Substitutions in a minibinder against a helix-turn-helix transcriptional regulator

The target is a helix-turn-helix transcriptional regulator from Lachnospiraceae.

Target sequence: MAFAEINIQEIIQEKKNNSEEFYNTWKKSEDEYRLIAEMIELRKQKGISQTQLARTIGNRQQVISRIEKKENSPSLKMFCCILDSLGYELKIVKKN

Starting minibinder sequence: SFASLFRSEEEFERFLAYLQRGESDAARAYRRAVRRGEITSNEEALRFLVEKFADNPEIIFRAYIAFVSAQ

Here is the predicted structure of the unmutated complex.
Amino acid sequence: MAFAEINIQEIIQEKKNNSEEFYNTWKKSEDEYRLIAEMIELRKQKGISQTQLARTIGNRQQVISRIEKKENSPSLKMFCCILDSLGYELKIVKKN
Amino acid sequence: SFASLFRSEEEFERFLAYLQRGESDAARAYRRAVRRGEITSNEEALRFLVEKFADNPEIIFRAYIAFVSAQ
Repeated sequence: MAFAEINIQEIIQEKKNNSEEFYNTWKKSEDEYRLIAEMIELRKQKGISQTQLARTIGNRQQVISRIEKKENSPSLKMFCCILDSLGYELKIVKKN
Repeated sequence: SFASLFRSEEEFERFLAYLQRGESDAARAYRRAVRRGEITSNEEALRFLVEKFADNPEIIFRAYIAFVSAQ
């Protein structure tokens, strides 16, 4: 099977009797982690340190560090501030 | 369909290389499976990690964030 054809949901169903609940939990976590990973990559791509980012949004480096390590979840307001400082904004799109 | 956490097979391969060097629960489990000849492809590696940590997927997700942070 080609790597691109792998289906996490099917693997979980093969493993778990109550697979729909496990998959939904897995998917929600995956989406959040992917967004944080994208934020980290964008910050690094622009050459912005955690300290510089924190300073721009009026916060401490430790706050950024904890968000990037997934030790704390940012509020929506905080996440929007971070993205704005990086030149990005949130957009709601319809699922297919 | 492909798991959305890994955006490409190349990113996944870099993640596996990162796990080879790590000390997390995910890293140790992966290295053991490789040593025993249980993983011979990227597909088998992904299936192993999902199956092994299905009950606590945060272990994989935290390893992924650490990997991204280290790049």

All structures and binding outcomes described here are computed predictions, not measurements.

The first variant changes binder Ser69 to Thr, in helix 4. No effect on affinity is expected. Either residue hydrogen bonds to target Lys44 through its backbone, so the added methyl group probably has little to contribute. The starting design remains the running best.

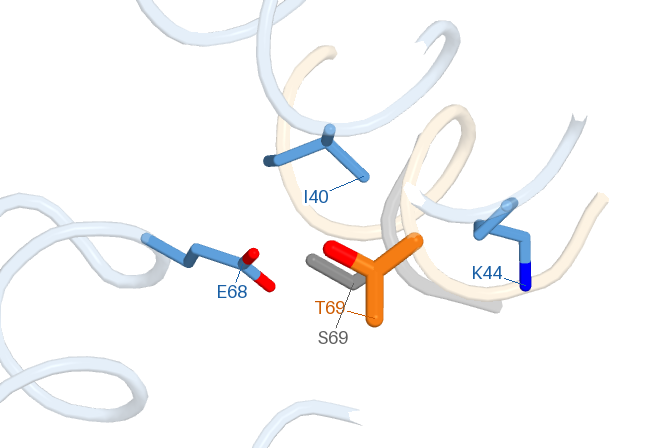
Binder Ser69 to Thr, with the old side chain in gray, the new one in orange, and target Ile40, Lys44 and Glu68 in blue. Only one of the repeated predictions is pictured each time, with dashes for its possible hydrogen bonds; the text goes by what most predictions agree on, which may be fewer bonds.

In the same helix, binder Ile65 becomes Leu. All told, this variant is predicted to bind more strongly. Both side chains rest against target Tyr33, Ile36 and Ala37, but leucine meets target Lys70 where isoleucine meets Lys69. The two are equal in size and similarly nonpolar, which suggests that the gain comes from shape, as leucine branches farther from the backbone. Leu65 is carried forward.

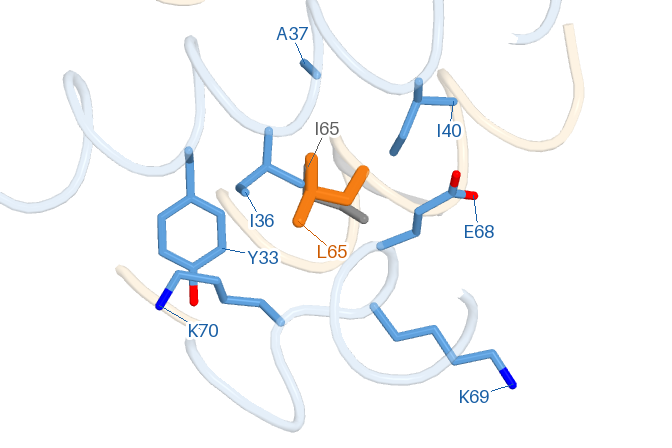
Binder Ile65 to Leu, among target residues including Tyr33, Ile36, Ala37, Lys69 and Lys70.

Modelling Gln71 to Leu, at the binder's C terminus, places it level with the running best. Each residue only grazes target Lys44, so a nonpolar side chain seems to find little to cover here. Gln71 stays.

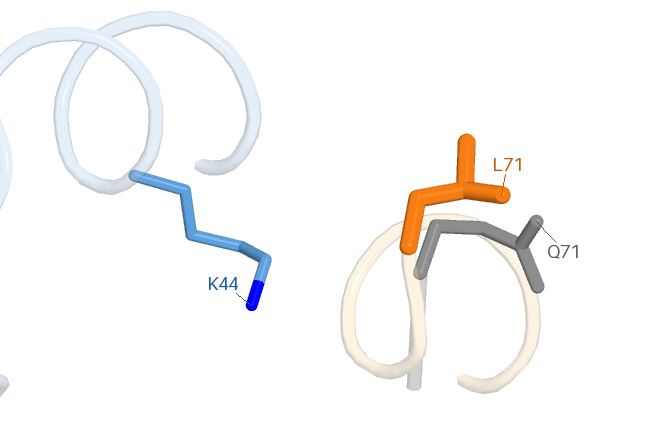
Binder Gln71 to Leu, with target Lys44.

Leu5 to Ala, in the binder's opening loop, shifts predicted binding unfavorably. Leucine lies against target Glu30 and makes a backbone hydrogen bond to target Arg34, whereas alanine holds no lasting contact. Neighboring binder Ser4 also loses its hydrogen bond to target Glu30. The longer side chain may help seat this loop, and Leu5 is retained.

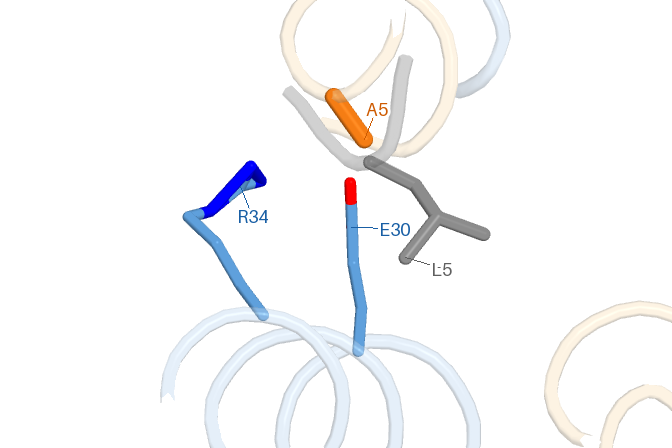
Binder Leu5 to Ala, with target Glu30 and Arg34.

Next is Ala54 to Ile, in the loop between binder helices 3 and 4. The expected effect on affinity is beneficial. Alanine scarcely reaches target Lys16, Phe22 and Trp26, while isoleucine nestles against target Ile12, Lys15, Lys16 and Phe22. It probably fills an underused nonpolar patch, to which even lysines can contribute through their hydrocarbon stems. Ile54 joins the running best.

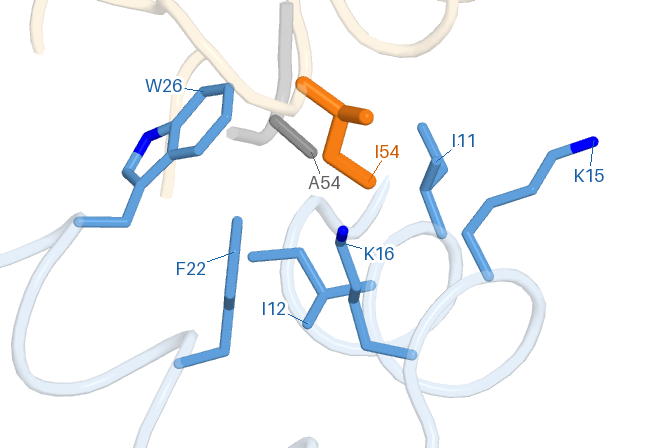
Binder Ala54 to Ile, with target Ile11, Ile12, Lys15, Lys16, Phe22 and Trp26.

Two binder substitutions now come together, Ala3 to Phe in the opening loop and Glu43 to Val in helix 3. Overall, the variant is computed to bind more strongly. Binder position 3 trades faint contact with target Ile8 and Glu30 for packing against the target's own Phe3. At position 43, valine gives up glutamate's contact with target Ala2 and its hydrogen bonds to the backbone of target Ala2 and Phe3, but still meets target Met1, Phe3 and Ile6. Binder Arg7 also gains a salt bridge to target Glu38. More nonpolar surroundings plausibly suit the target's N-terminal segment, though neither substitution can be credited alone. Both are carried forward.

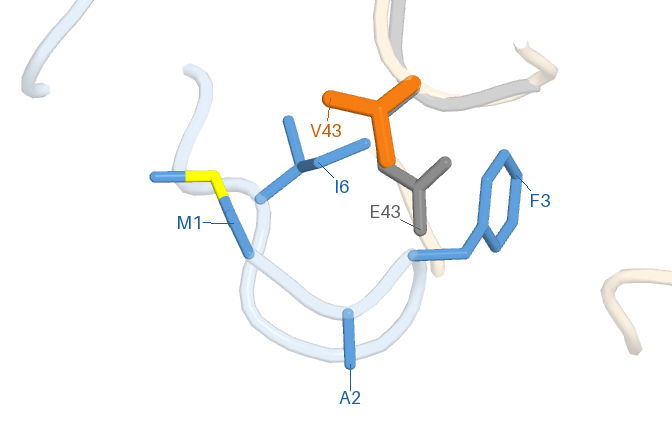
Binder Glu43 to Val, with target Met1, Ala2, Phe3 and Ile6.

The prediction for Glu58 to Leu, in binder helix 4, places it far below the running best. Leucine lies against target Tyr33, which glutamate hardly reaches, and binder Val68 gains contact with target Ala37, while the salt bridge from binder Arg7 to target Glu38 disappears. These changes do not readily explain so large a drop. Glu58 stays.

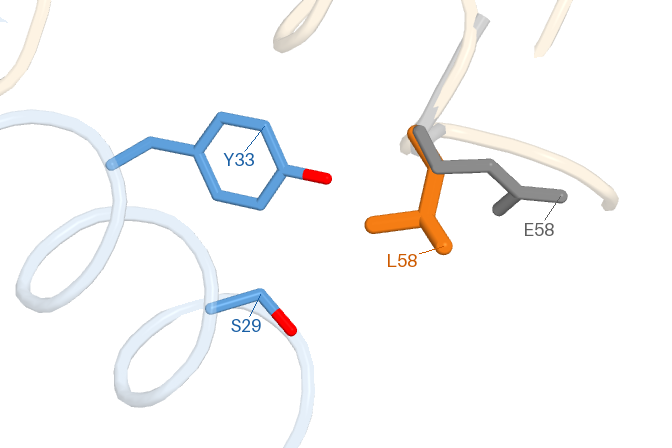
Binder Glu58 to Leu, with target Ser29 and Tyr33.

Phe53 to Ile in helix 3 and Gln71 to Tyr at the C terminus, when placed together in the running best, shift predicted binding very unfavorably. Isoleucine presses on target Trp26, which phenylalanine only brushes, and tyrosine lacks glutamine's backbone hydrogen bond to target Lys44. The binder moves on the target: its Leu46 reaches target Ile11 and its Val68 backbone bonds to target Lys44, but its opening loop loses links to target Glu30 and Glu38. The cost cannot be divided between the substitutions, and neither is kept.

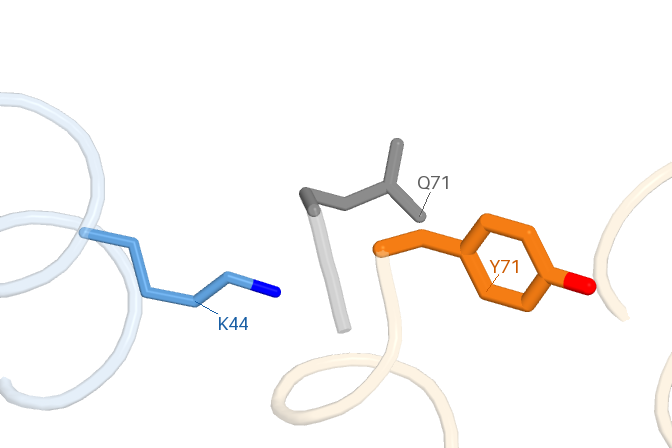
Binder Gln71 to Tyr, with target Lys44.

For Phe12 to Glu, in binder helix 1, the predicted effect on affinity is detrimental. The original ring sits against target Phe3, whereas glutamate touches target Ala4 and hydrogen bonds to its backbone. Despite some new packing elsewhere, binder Leu46 also leaves target Phe3, and polar links to target Tyr33 and Glu38 are lost. A charged group is probably a poor replacement for nonpolar cover over the target's aromatic ring. Phe12 remains.

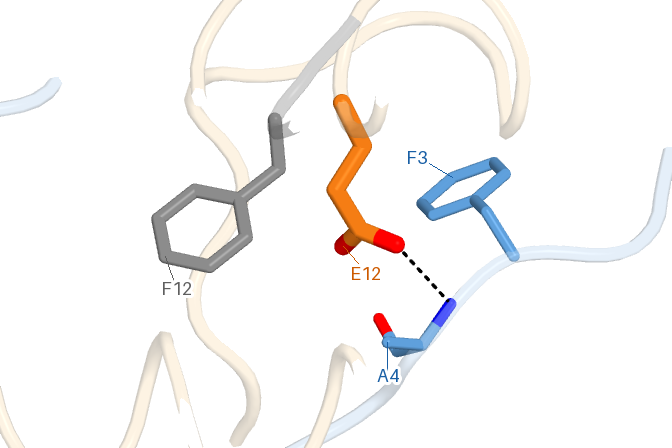
Binder Phe12 to Glu, with target Phe3 and Ala4.

Binder Phe53 to Leu is tried as a single substitution. All told, the variant is expected to bind far more weakly. Leucine makes fuller contact with target Trp26 than phenylalanine does, but binder Pro57 loses that tryptophan and binder Asp55 loses its salt bridge to target Lys16, although other contacts form. Both variants that remove this ring fare badly, so Phe53 may support the binder's own structure around the following loop. It is retained.

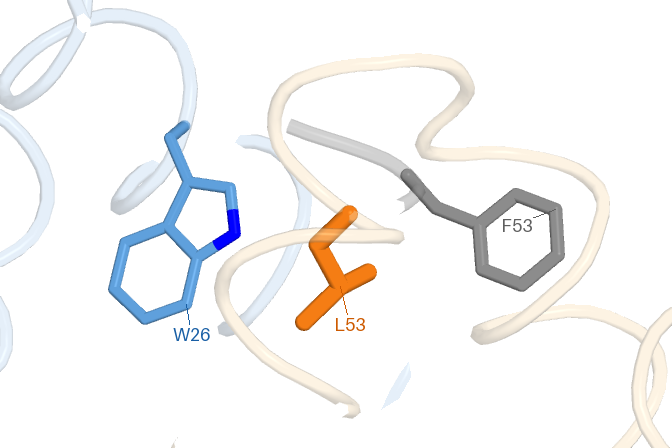
Binder Phe53 to Leu, with target Trp26.

Modelling binder Phe12 to Tyr in helix 1 together with Glu51 to Gln in helix 3 puts the pair far below the running best. Beforehand, Phe12 contacts target Phe3, and Glu51 lies against target Lys15 near the similarly charged target Glu14. The variant cannot be placed reliably on the target, so there are no new contacts to explain the result or single out either substitution. Both are dropped.

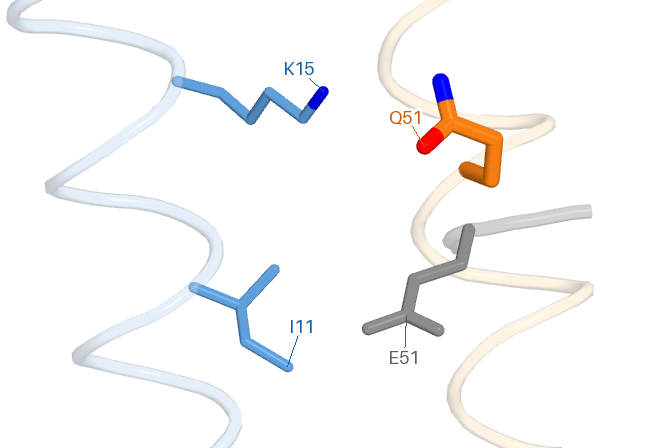
Binder Glu51 to Gln, with target Ile11 and Lys15.

Arg62 to Lys, in binder helix 4, leaves predicted binding where it was. Lysine keeps the packing against target Tyr33 but lacks arginine's hydrogen bonds to that residue and to the backbone of target Lys70. Those bonds may matter little, or new ones from binder Leu5 and Tyr64 to target Arg34 may compensate. The running best keeps Arg62.

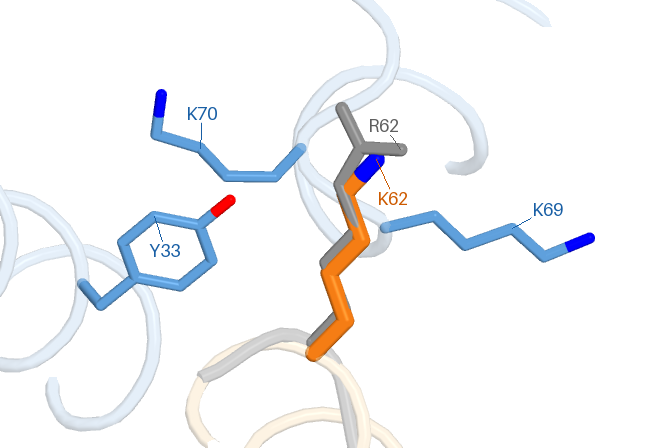
Binder Arg62 to Lys, with target Tyr33, Lys69 and Lys70.

From binder Glu51 to Asp, no effect on affinity is expected. The shorter acid still touches target Lys15 and no longer sits close to target Glu14. Separating like charges can help, but here the repulsion may be mild, or its relief offset by rearranged contacts in the binder's opening loop. Glu51 stays.

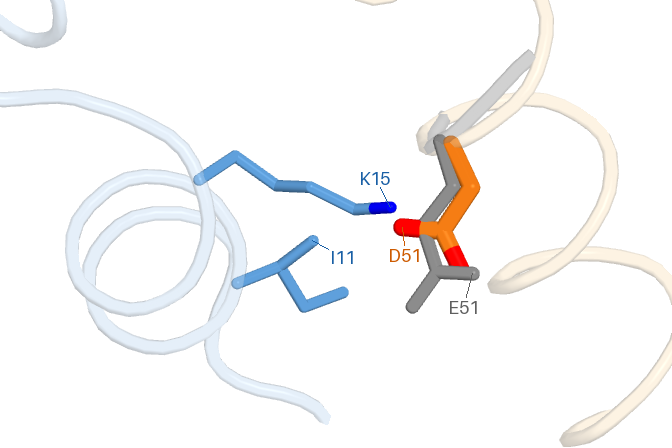
Binder Glu51 to Asp, with target Ile11 and Lys15.

One turn earlier in helix 3, binder Arg47 becomes Lys. On balance, the variant is predicted to bind no differently. Arginine leans on target Ile11 and forms a salt bridge with target Glu14, while lysine merely skims Ile11, which binder Glu51 now contacts. The bridge appears dispensable, as is common for charge pairs that compete with water. The substitution is not adopted.

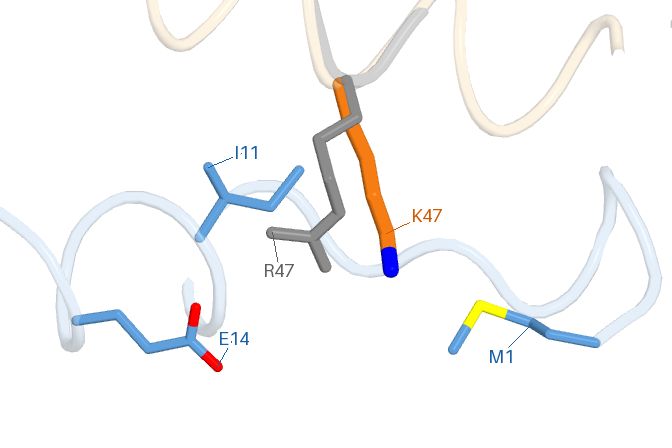
Binder Arg47 to Lys, with target Met1, Ile11 and Glu14.

The calculation for Leu46 to Phe, also in binder helix 3, places it level with the running best. The ring keeps leucine's contacts with target Phe3 and Ile6 and adds target Ile8 and Ile11. Meanwhile, binder Arg7 loses its bridge to target Glu38 and approaches the positively charged target Arg34. There seems to be room for a larger nonpolar residue, but no net reward. Leu46 remains.

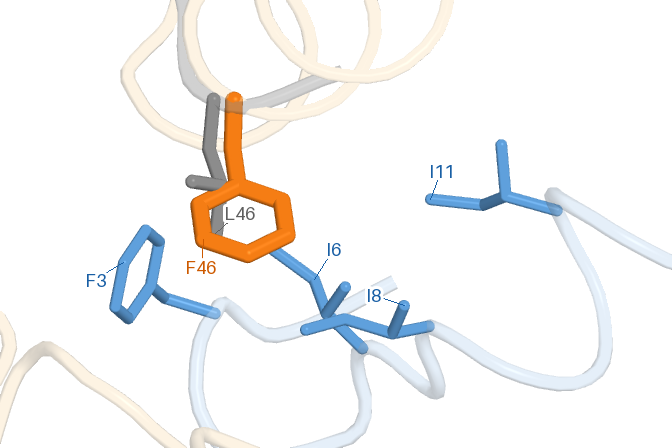
Binder Leu46 to Phe, with target Phe3, Ile6, Ile8 and Ile11.

Ile54 to Trp, when placed in the running best, shifts computed binding sharply for the worse. Tryptophan retains target Lys15 and Phe22 and gains packing and a backbone hydrogen bond with target Trp26, but gives up target Ile12 and Lys16. Binder Val43 and Leu46 also slip off target Ile6. The broad ring probably cannot fit where isoleucine does without disturbing the neighboring interface. Ile54 is kept.

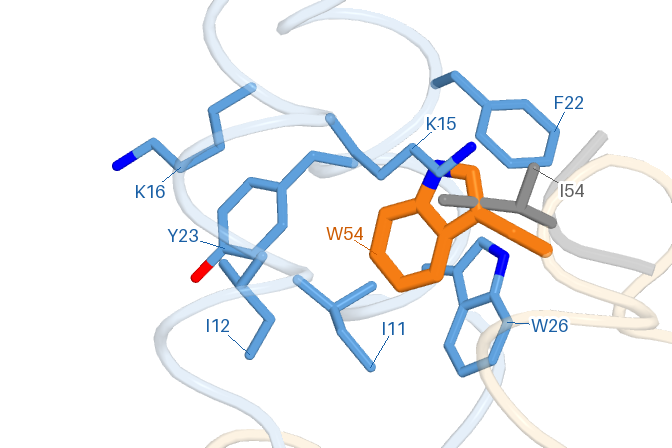
Binder Ile54 to Trp, among target residues including Ile12, Lys15, Lys16, Phe22 and Trp26.

Binder Ile54 to Arg is paired with Val68 to Leu in helix 4. The predicted effect on affinity is strongly detrimental. Arginine keeps target Phe22 and forms a salt bridge with target Glu21, but leaves target Ile12, Lys15 and Lys16. Leucine touches target Ala37 and Glu41, where valine touches Ile40 and Glu41. Contacts change elsewhere too, with binder Leu46 again losing target Ile6. Placing a charge at a nonpolar patch is a plausible cause, but the share of each substitution is unknown. Neither is carried forward.

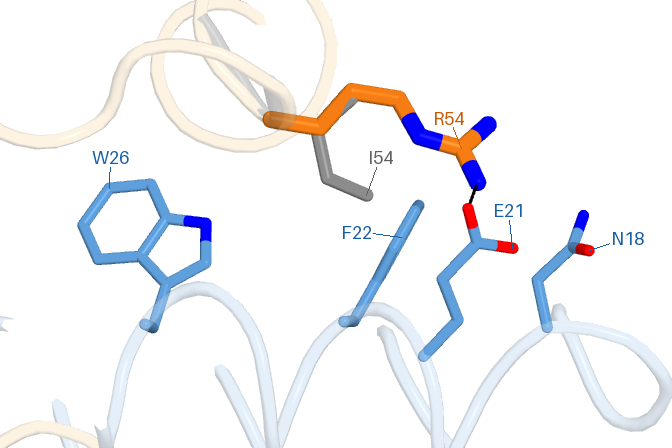
Binder Ile54 to Arg, with the old binder laid onto the new pose and target Asn18, Glu21, Phe22 and Trp26 drawn.

The best design overall carries Ala3 to Phe, Glu43 to Val, Ala54 to Ile and Ile65 to Leu, and is predicted to bind far better than the starting design, with a confidently modelled interface.

Final sequence: SFFSLFRSEEEFERFLAYLQRGESDAARAYRRAVRRGEITSNVEALRFLVEKFIDNPEIIFRAYLAFVSAQ

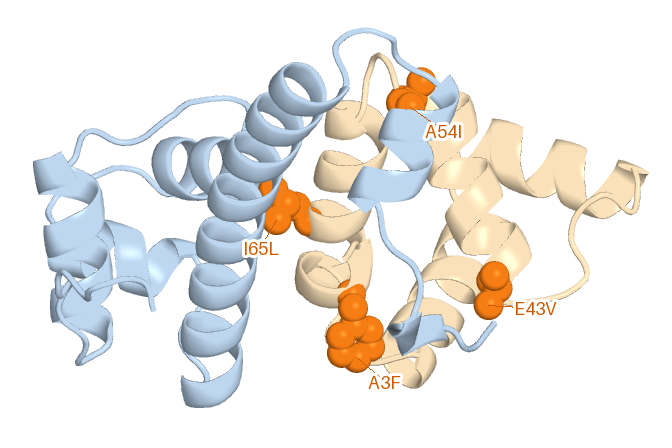
The whole final complex, with the target in pale blue, the binder in pale orange and the side chains that differ from the start as orange spheres.

Against this target, the predictions favor nonpolar side chains of well-matched shape in three places. Around target Met1, Phe3 and Ile6, they favor binder Phe12, the combination of binder Phe3 and Val43, and leucine or phenylalanine at position 46. At the patch formed by target Ile12, Lys15, Lys16 and Phe22, they favor isoleucine at binder position 54 over both smaller alanine and bulkier tryptophan. Along target Tyr33, Ile36 and Ala37, they favor leucine over isoleucine at binder position 65. Between these sites, binder Val50, Pro57 and Phe61 cover target Trp26, though no variant tests them.

The predictions also favor keeping binder Leu5 against target Glu30, and keeping binder Phe53 and Glu58 even though both have little direct contact with the target. Conservative changes at binder positions 47, 51, 62 and 69 make little predicted difference, as does leucine at 71. The changes to avoid are trimming Leu5, exchanging Phe53 or Glu58 for an aliphatic residue, and putting an acid at position 12 or a large ring, and possibly a charge, at 54. A new hydrogen bond or salt bridge does not rescue any variant here that gives up the nonpolar packing at positions 12 or 54.